The target was a LytTr DNA-binding domain-containing protein from Bacillaceae, and the shown sequence may be just one domain of it. The binder was a 75-residue minibinder.

Target sequence: MPVPYEEVMFLEAHNRKTWVQSERGTGTHKFTLSEVEFHLPEEMFLRCHRSYIINVNYIVEIQPDSHSTFLLVMKDGTKIPVSQTYASQFRRILSF

Starting binder: MSEKEYEKVKEFIKTLSLEEKRKLFIELFVKFLKSKEDVVEVEFETEKGKKVTVRISRERFKEAYKEYRKEAEAQ

The binder's second and third helices initially covered a hydrophobic site that included the target's Leu46, Val56, Ile62, Phe90 and Ile93, bordered by Glu43, Glu61 and Arg92. All structures and outcomes here came from computation, and none was verified by experiment.

## Trial 1: K62R

K62R ranked about the same as the starting design and was not kept. In the binder's third helix, Lys62 had hydrogen-bonded to the target's Arg92 backbone and Ser95, and packed against Ile93 and Ser95. Arginine retained only the Arg92 bond, suggesting that the other contacts mattered little.

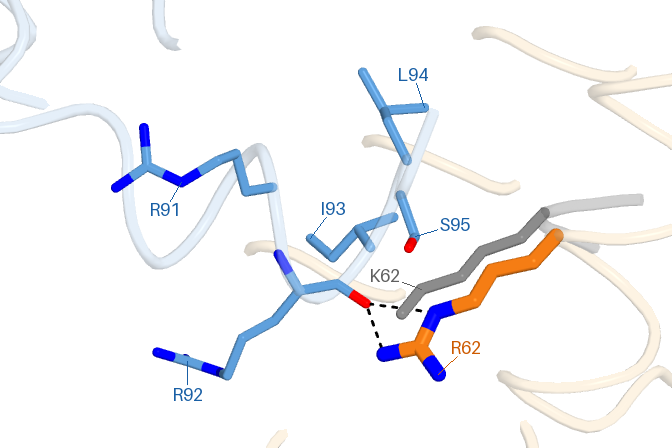
K62R beside target Arg92, Ile93 and Ser95, with the old side chain gray, the new one orange and target residues blue. Only one of the repeated predictions is pictured each time, with dashes for its possible hydrogen bonds; some don't hold up in repeat predictions, and the text doesn't count them.

## Trial 2: K34N

The predicted effect of K34N was negative. Lys34, in the binder's second helix, had rested against target Glu43, and the variant had no reliable placement. Asparagine is short, polar and a poor helix former, so it may have supplied less packing surface than lysine.

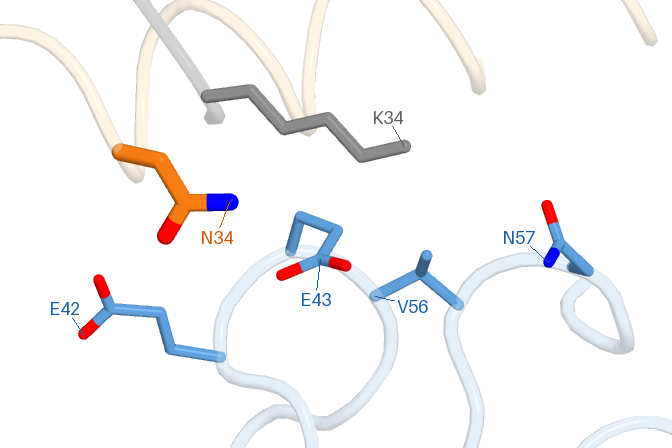
K34N near target Glu42, Glu43, Val56 and Asn57.

## Trial 3: L33I, Y65K, R69Y

Together, L33I, Y65K and R69Y ranked worse. Binder Leu33 had packed against target Leu46 and Ile93. In the third helix, Tyr65 had hydrogen-bonded to target Glu61 and the Ile62 backbone, while Arg69 formed a salt bridge with Glu61. The variant's pose was uncertain, and the loss could not be assigned to one mutation.

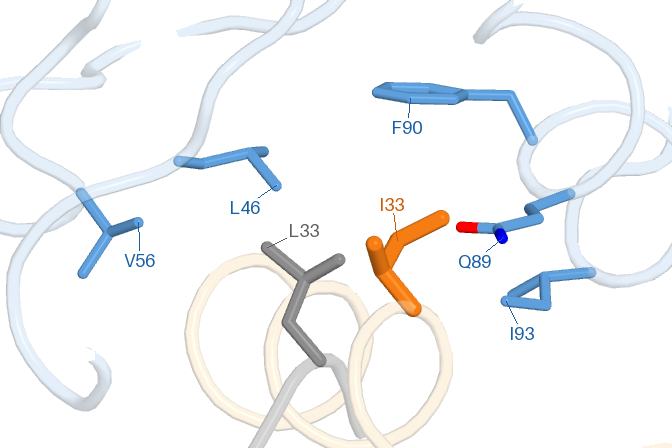
L33I among target Leu46, Val56, Phe90 and Ile93.

## Trial 4: I26L, F32D, Y68I

The variant with I26L, F32D and Y68I was predicted to bind far more weakly. Binder Ile26 had lain along target Ile59 to Ile62, Phe32 had touched Ile93, and Tyr68 had hydrogen-bonded to Glu61. No dependable pose emerged. Placing charged aspartate beside a hydrophobic residue was a plausible cost, though the other mutations may have contributed.

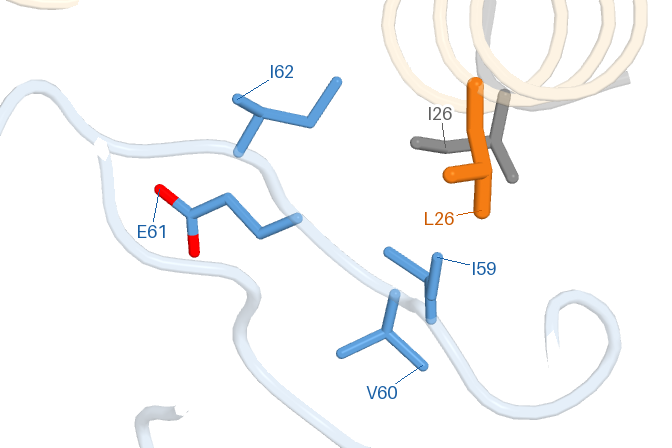
I26L alongside target Ile59, Val60, Glu61 and Ile62.

## Trial 5: K66V

K66V left the ranking essentially unchanged and was dropped. Both lysine and valine merely grazed target Ser95 from the binder's third helix, so this position apparently contributed little in this pose.

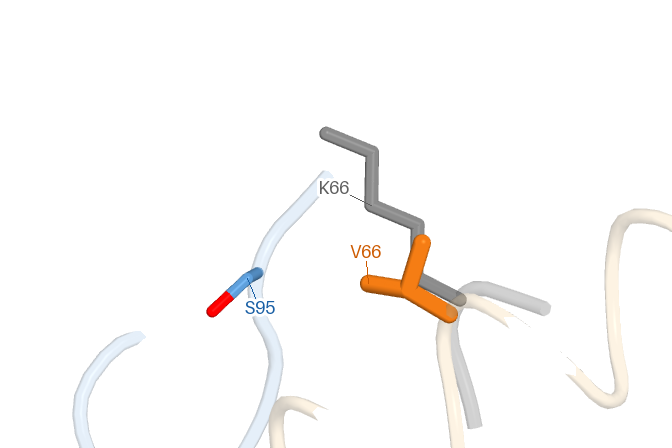
K66V next to target Ser95.

## Trial 6: R22M, V30Y, R69N

Combining R22M, V30Y and R69N had a strongly negative predicted effect. Binder Arg22 had hydrogen-bonded to the target's Val60 backbone, and Val30 had packed against Val56. Methionine could not supply that bond, tyrosine may have been too bulky, and asparagine could not replace Arg69's salt bridge. With no trustworthy pose, these explanations remained tentative.

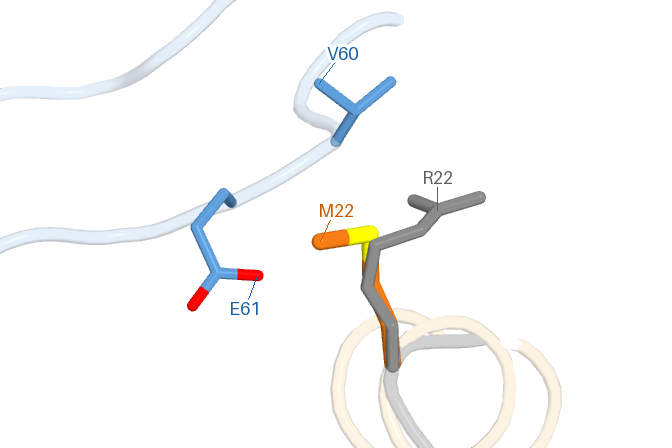
R22M near target Val60 and Glu61, with the variant laid onto the earlier design's pose.

## Trial 7: K34V, E59K, R69V

K34V, E59K and R69V together ranked level with the starting design, which was retained. Binder Val34 still packed against target Glu43, and position 59 made no lasting contact with either side chain. Val69 gave up the Glu61 salt bridge and Tyr65 lost its backbone bond, but binder Leu33 gained target Phe90 and Lys62 gained Phe96. Gains and losses may have cancelled.

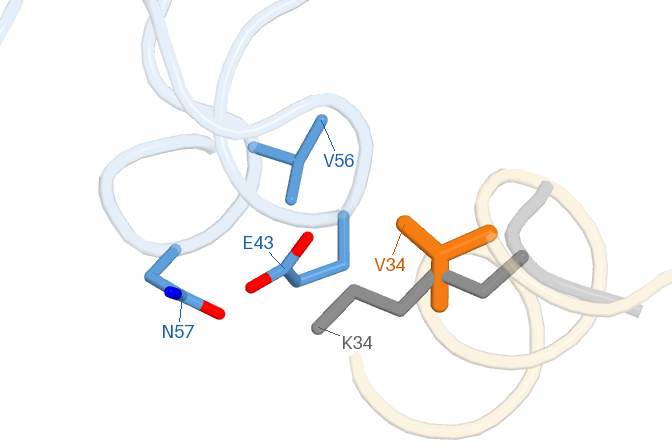
K34V near target Glu43, Val56 and Asn57.

## Trial 8: K34L

K34L was predicted to bind more tightly and became the best design so far. Leucine kept lysine's packing against target Glu43 and also reached Val56, while neighbouring binder Leu33 picked up Phe90. Alongside the asparagine result, this suggested that position 34 benefited from nonpolar surface and did not need a positive charge.

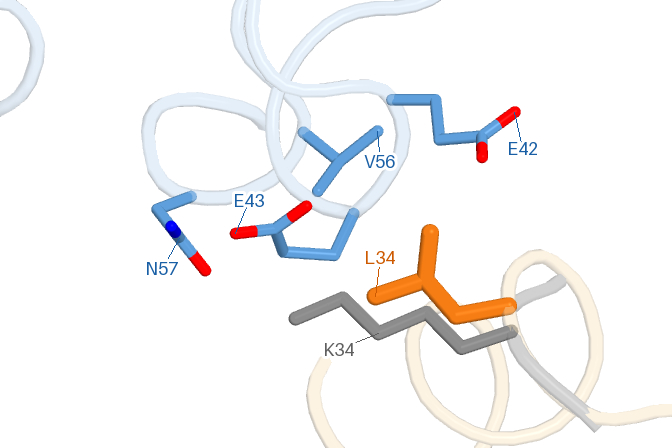
K34L near target Glu42, Glu43, Val56 and Asn57.

## Trial 9: F29E, F61L, R69A

With F29E, F61L and R69A, the design ranked far worse and had no well-defined pose. Binder Phe29 had sat among target Ile62, Phe90, Ile93 and Leu94, and Phe61 had packed against Ile93. Arg69 had only brushed Pro64 in the best design so far. Burying glutamate in Phe29's hydrophobic surroundings was the likeliest problem, although it was not tested alone.

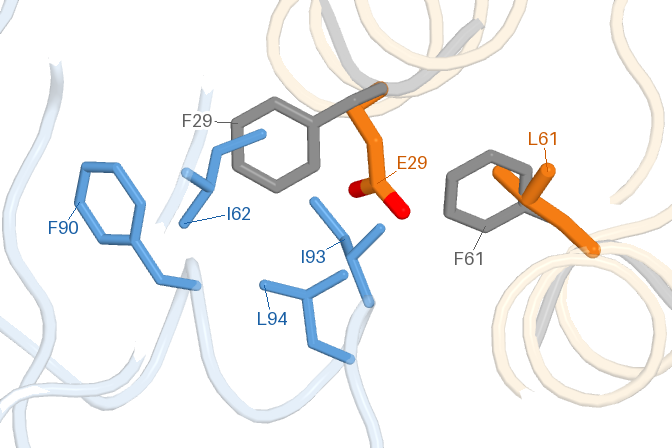
F29E and F61L near target Ile62, Phe90, Ile93 and Leu94, with the variant laid onto the earlier design's pose.

## Trial 10: I26V, L34V, R58M

The predicted effect of I26V, L34V and R58M was positive, and all three were carried forward. Binder Val26 kept target Ile59 and Val60 but lost Glu61 and Ile62, while Val34 preserved leucine's contacts. In the third helix, Met58 packed against target Arg92 and Ile93, which arginine had scarcely reached. Replacing a positive charge near Arg92 with a nonpolar chain may have helped, but no variant isolated that change.

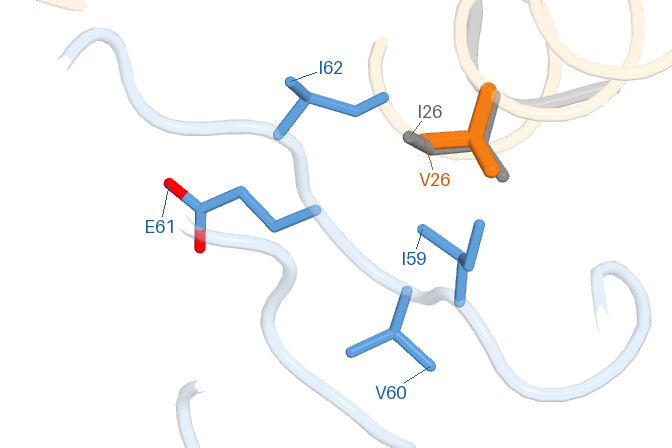
I26V alongside target Ile59, Val60, Glu61 and Ile62.

## Trial 11: V26K

V26K ranked far worse than the best design so far. Binder Val26 had packed against target Ile59 and Val60, whereas lysine only skimmed Asn57 and Ile59. A long, charged side chain apparently could not replace compact hydrophobic packing here.

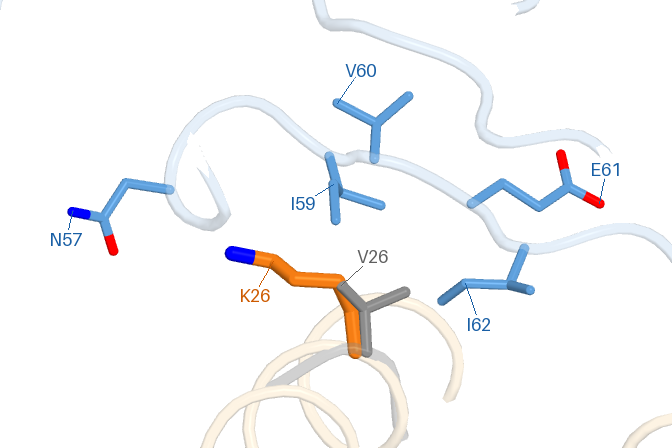
V26K near target Asn57 and Ile59 to Ile62.

## Trial 12: R22H, L33W, K62S

The design carrying R22H, L33W and K62S was predicted to bind far more tightly and became the best design so far. Binder Leu33 had touched target Leu46, Gln89, Phe90 and Ile93. Tryptophan kept Leu46 and Phe90, reached Cys48, Val82 and Ala87, and hydrogen-bonded to the Tyr86 backbone. Its large ring and NH group seemed well suited to a hydrophobic pocket with a backbone acceptor.

Binder His22 packed against target Glu61 in place of arginine's Val60 bond, and Ser62 bonded to the backbone of Ile93 instead of Arg92. The pose shifted, with binder Phe29 trading target Ile93 and Leu94 for Phe70, and Phe32 moving from Ile93 to Phe90. Trp33 was the most plausible source of the gain, but the mutations were only tested together.

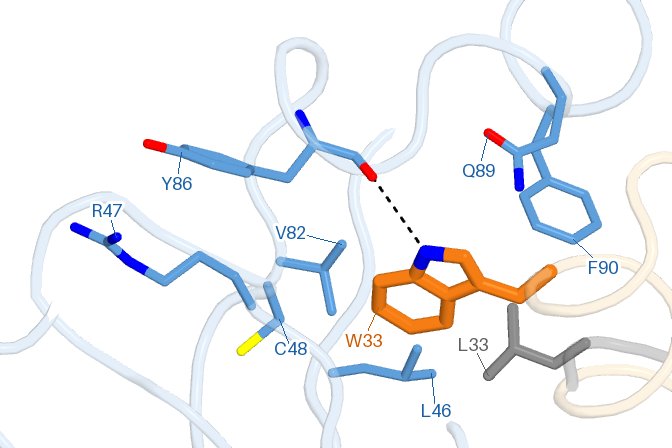
L33W among target Leu46, Cys48, Val82, Tyr86 and Phe90.

## Trial 13: R69K

R69K had a large negative predicted effect. Binder Arg69 had formed a salt bridge with target Glu61 and packed against Gln63 and Pro64, while lysine held no stable contact. The pose moved, returning binder Phe29 to target Ile93 and Leu94. Arginine's reach and broad guanidinium group probably supported the pose adopted in trial 12, although its loss had been tolerated in trial 7.

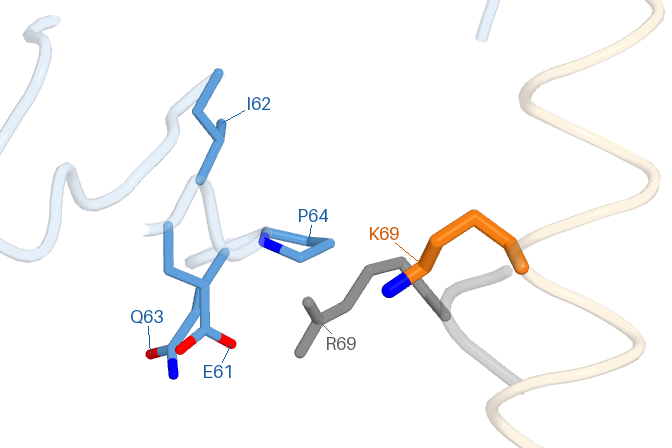
R69K near target Glu61, Ile62, Gln63 and Pro64.

## Trial 14: V26K

Made in the Trp33 design, V26K was predicted to bind far more weakly. Binder Val26 had packed against target Ile59, Glu61 and Ile62, and the lysine variant could not be placed reliably. As in trial 11, charge seemed unwelcome here, even with Glu61 nearby.

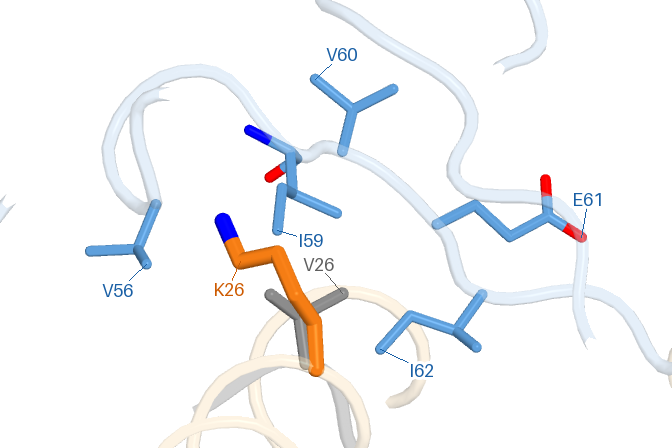
V26K near target Val56 and Ile59 to Ile62, with the variant laid onto the earlier design's pose.

## Trial 15: H22R, F29L, R69V

H22R, F29L and R69V together ranked far worse. Binder Arg22 regained its bond to the target's Val60 backbone, and Leu29 kept phenylalanine's partners, Ile62, Phe70 and Phe90. Val69 touched only Pro64, losing the Glu61 salt bridge. That loss echoed trial 13, though the smaller leucine may also have filled its space less well.

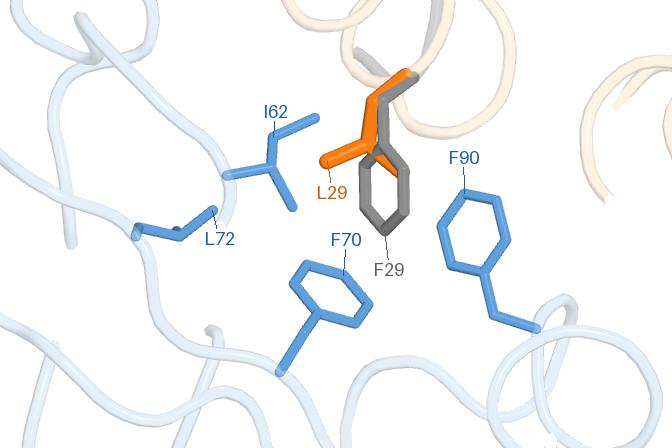
F29L among target Ile62, Phe70, Leu72 and Phe90.

## Trial 16: F29Y, R69T, E73Q

Predicted binding became much weaker with F29Y, R69T and E73Q. The binder took a different pose, in which Tyr29 met target Phe31 instead of Ile62, Phe70 and Phe90. Thr69 lost arginine's contacts, and Gln73 lost glutamate's faint touch on target Pro64. A hydroxyl in the hydrophobic patch, the missing salt bridge, or both could have displaced the binder.

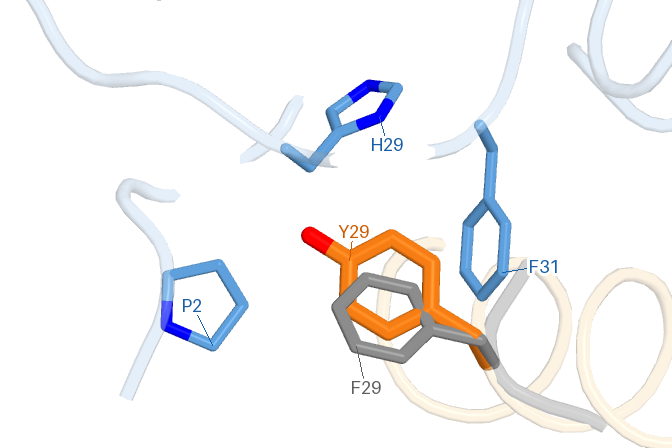
F29Y near target Pro2, His29 and Phe31, with the old binder laid onto the new pose.

## Trial 17: F32M, S62N, Y65F

The combination of F32M, S62N and Y65F ranked far worse. Binder Met32 touched target Ile93 instead of Phe90, and Asn62 kept the Ile93 backbone bond while adding one to Ser95. Phe65, lacking tyrosine's hydroxyl, lost the bond to the target's Ile62 backbone, and binder Trp33 lost its bond to Tyr86. Those lost bonds and the altered aromatic packing may have outweighed asparagine's addition.

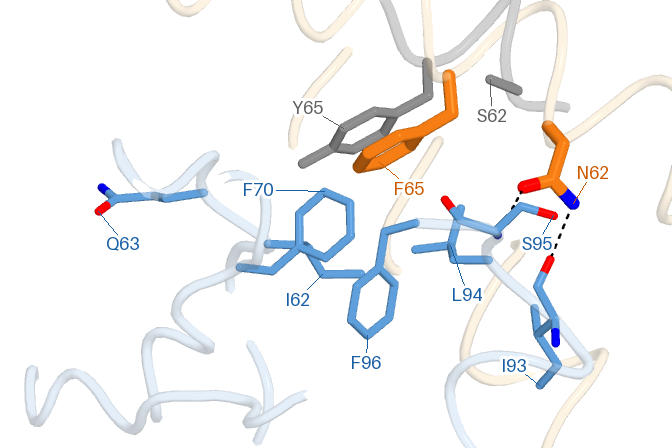
Y65F and S62N near target Ile62, Phe70 and Ile93 to Phe96.

## What the predictions favored

The best design overall came from trial 12. It ranked far better than the start, had a confidently predicted interface, and carried R22H, I26V, L33W, K34V, R58M and K62S.

Final binder: MSEKEYEKVKEFIKTLSLEEKHKLFVELFVKFWVSKEDVVEVEFETEKGKKVTVRISMERFSEAYKEYRKEAEAQ

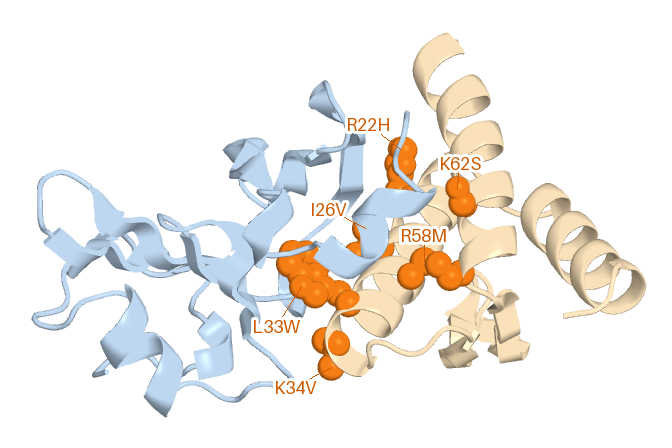
The final complex, with the target pale blue, the binder pale orange and side chains that differ from the start as orange spheres.

The predictions favored a hydrophobic face on the binder's second helix. Trp33 filled the target pocket around Leu46, Cys48 and Val82 and bonded to the Tyr86 backbone, while Phe29 and Phe32 both met target Phe90. Compact nonpolar side chains suited binder positions 26, 30 and 34, facing target Ile59, Val56 and Leu46 respectively.

On the third helix, they favored uncharged Met58 against target Phe90 and Ile93, with Ser62 and Tyr65 bonding to the target backbone and Arg69 pairing with Glu61. Several of these preferences rested on grouped mutations.

The clearest changes to avoid were lysine at binder position 26, asparagine at 34 and, in the final pose, lysine in place of Arg69. Acidic residues at 29 or 32, other replacements of Phe29, and loss of Tyr65's hydroxyl also looked unfavorable, though each was tried only in combination.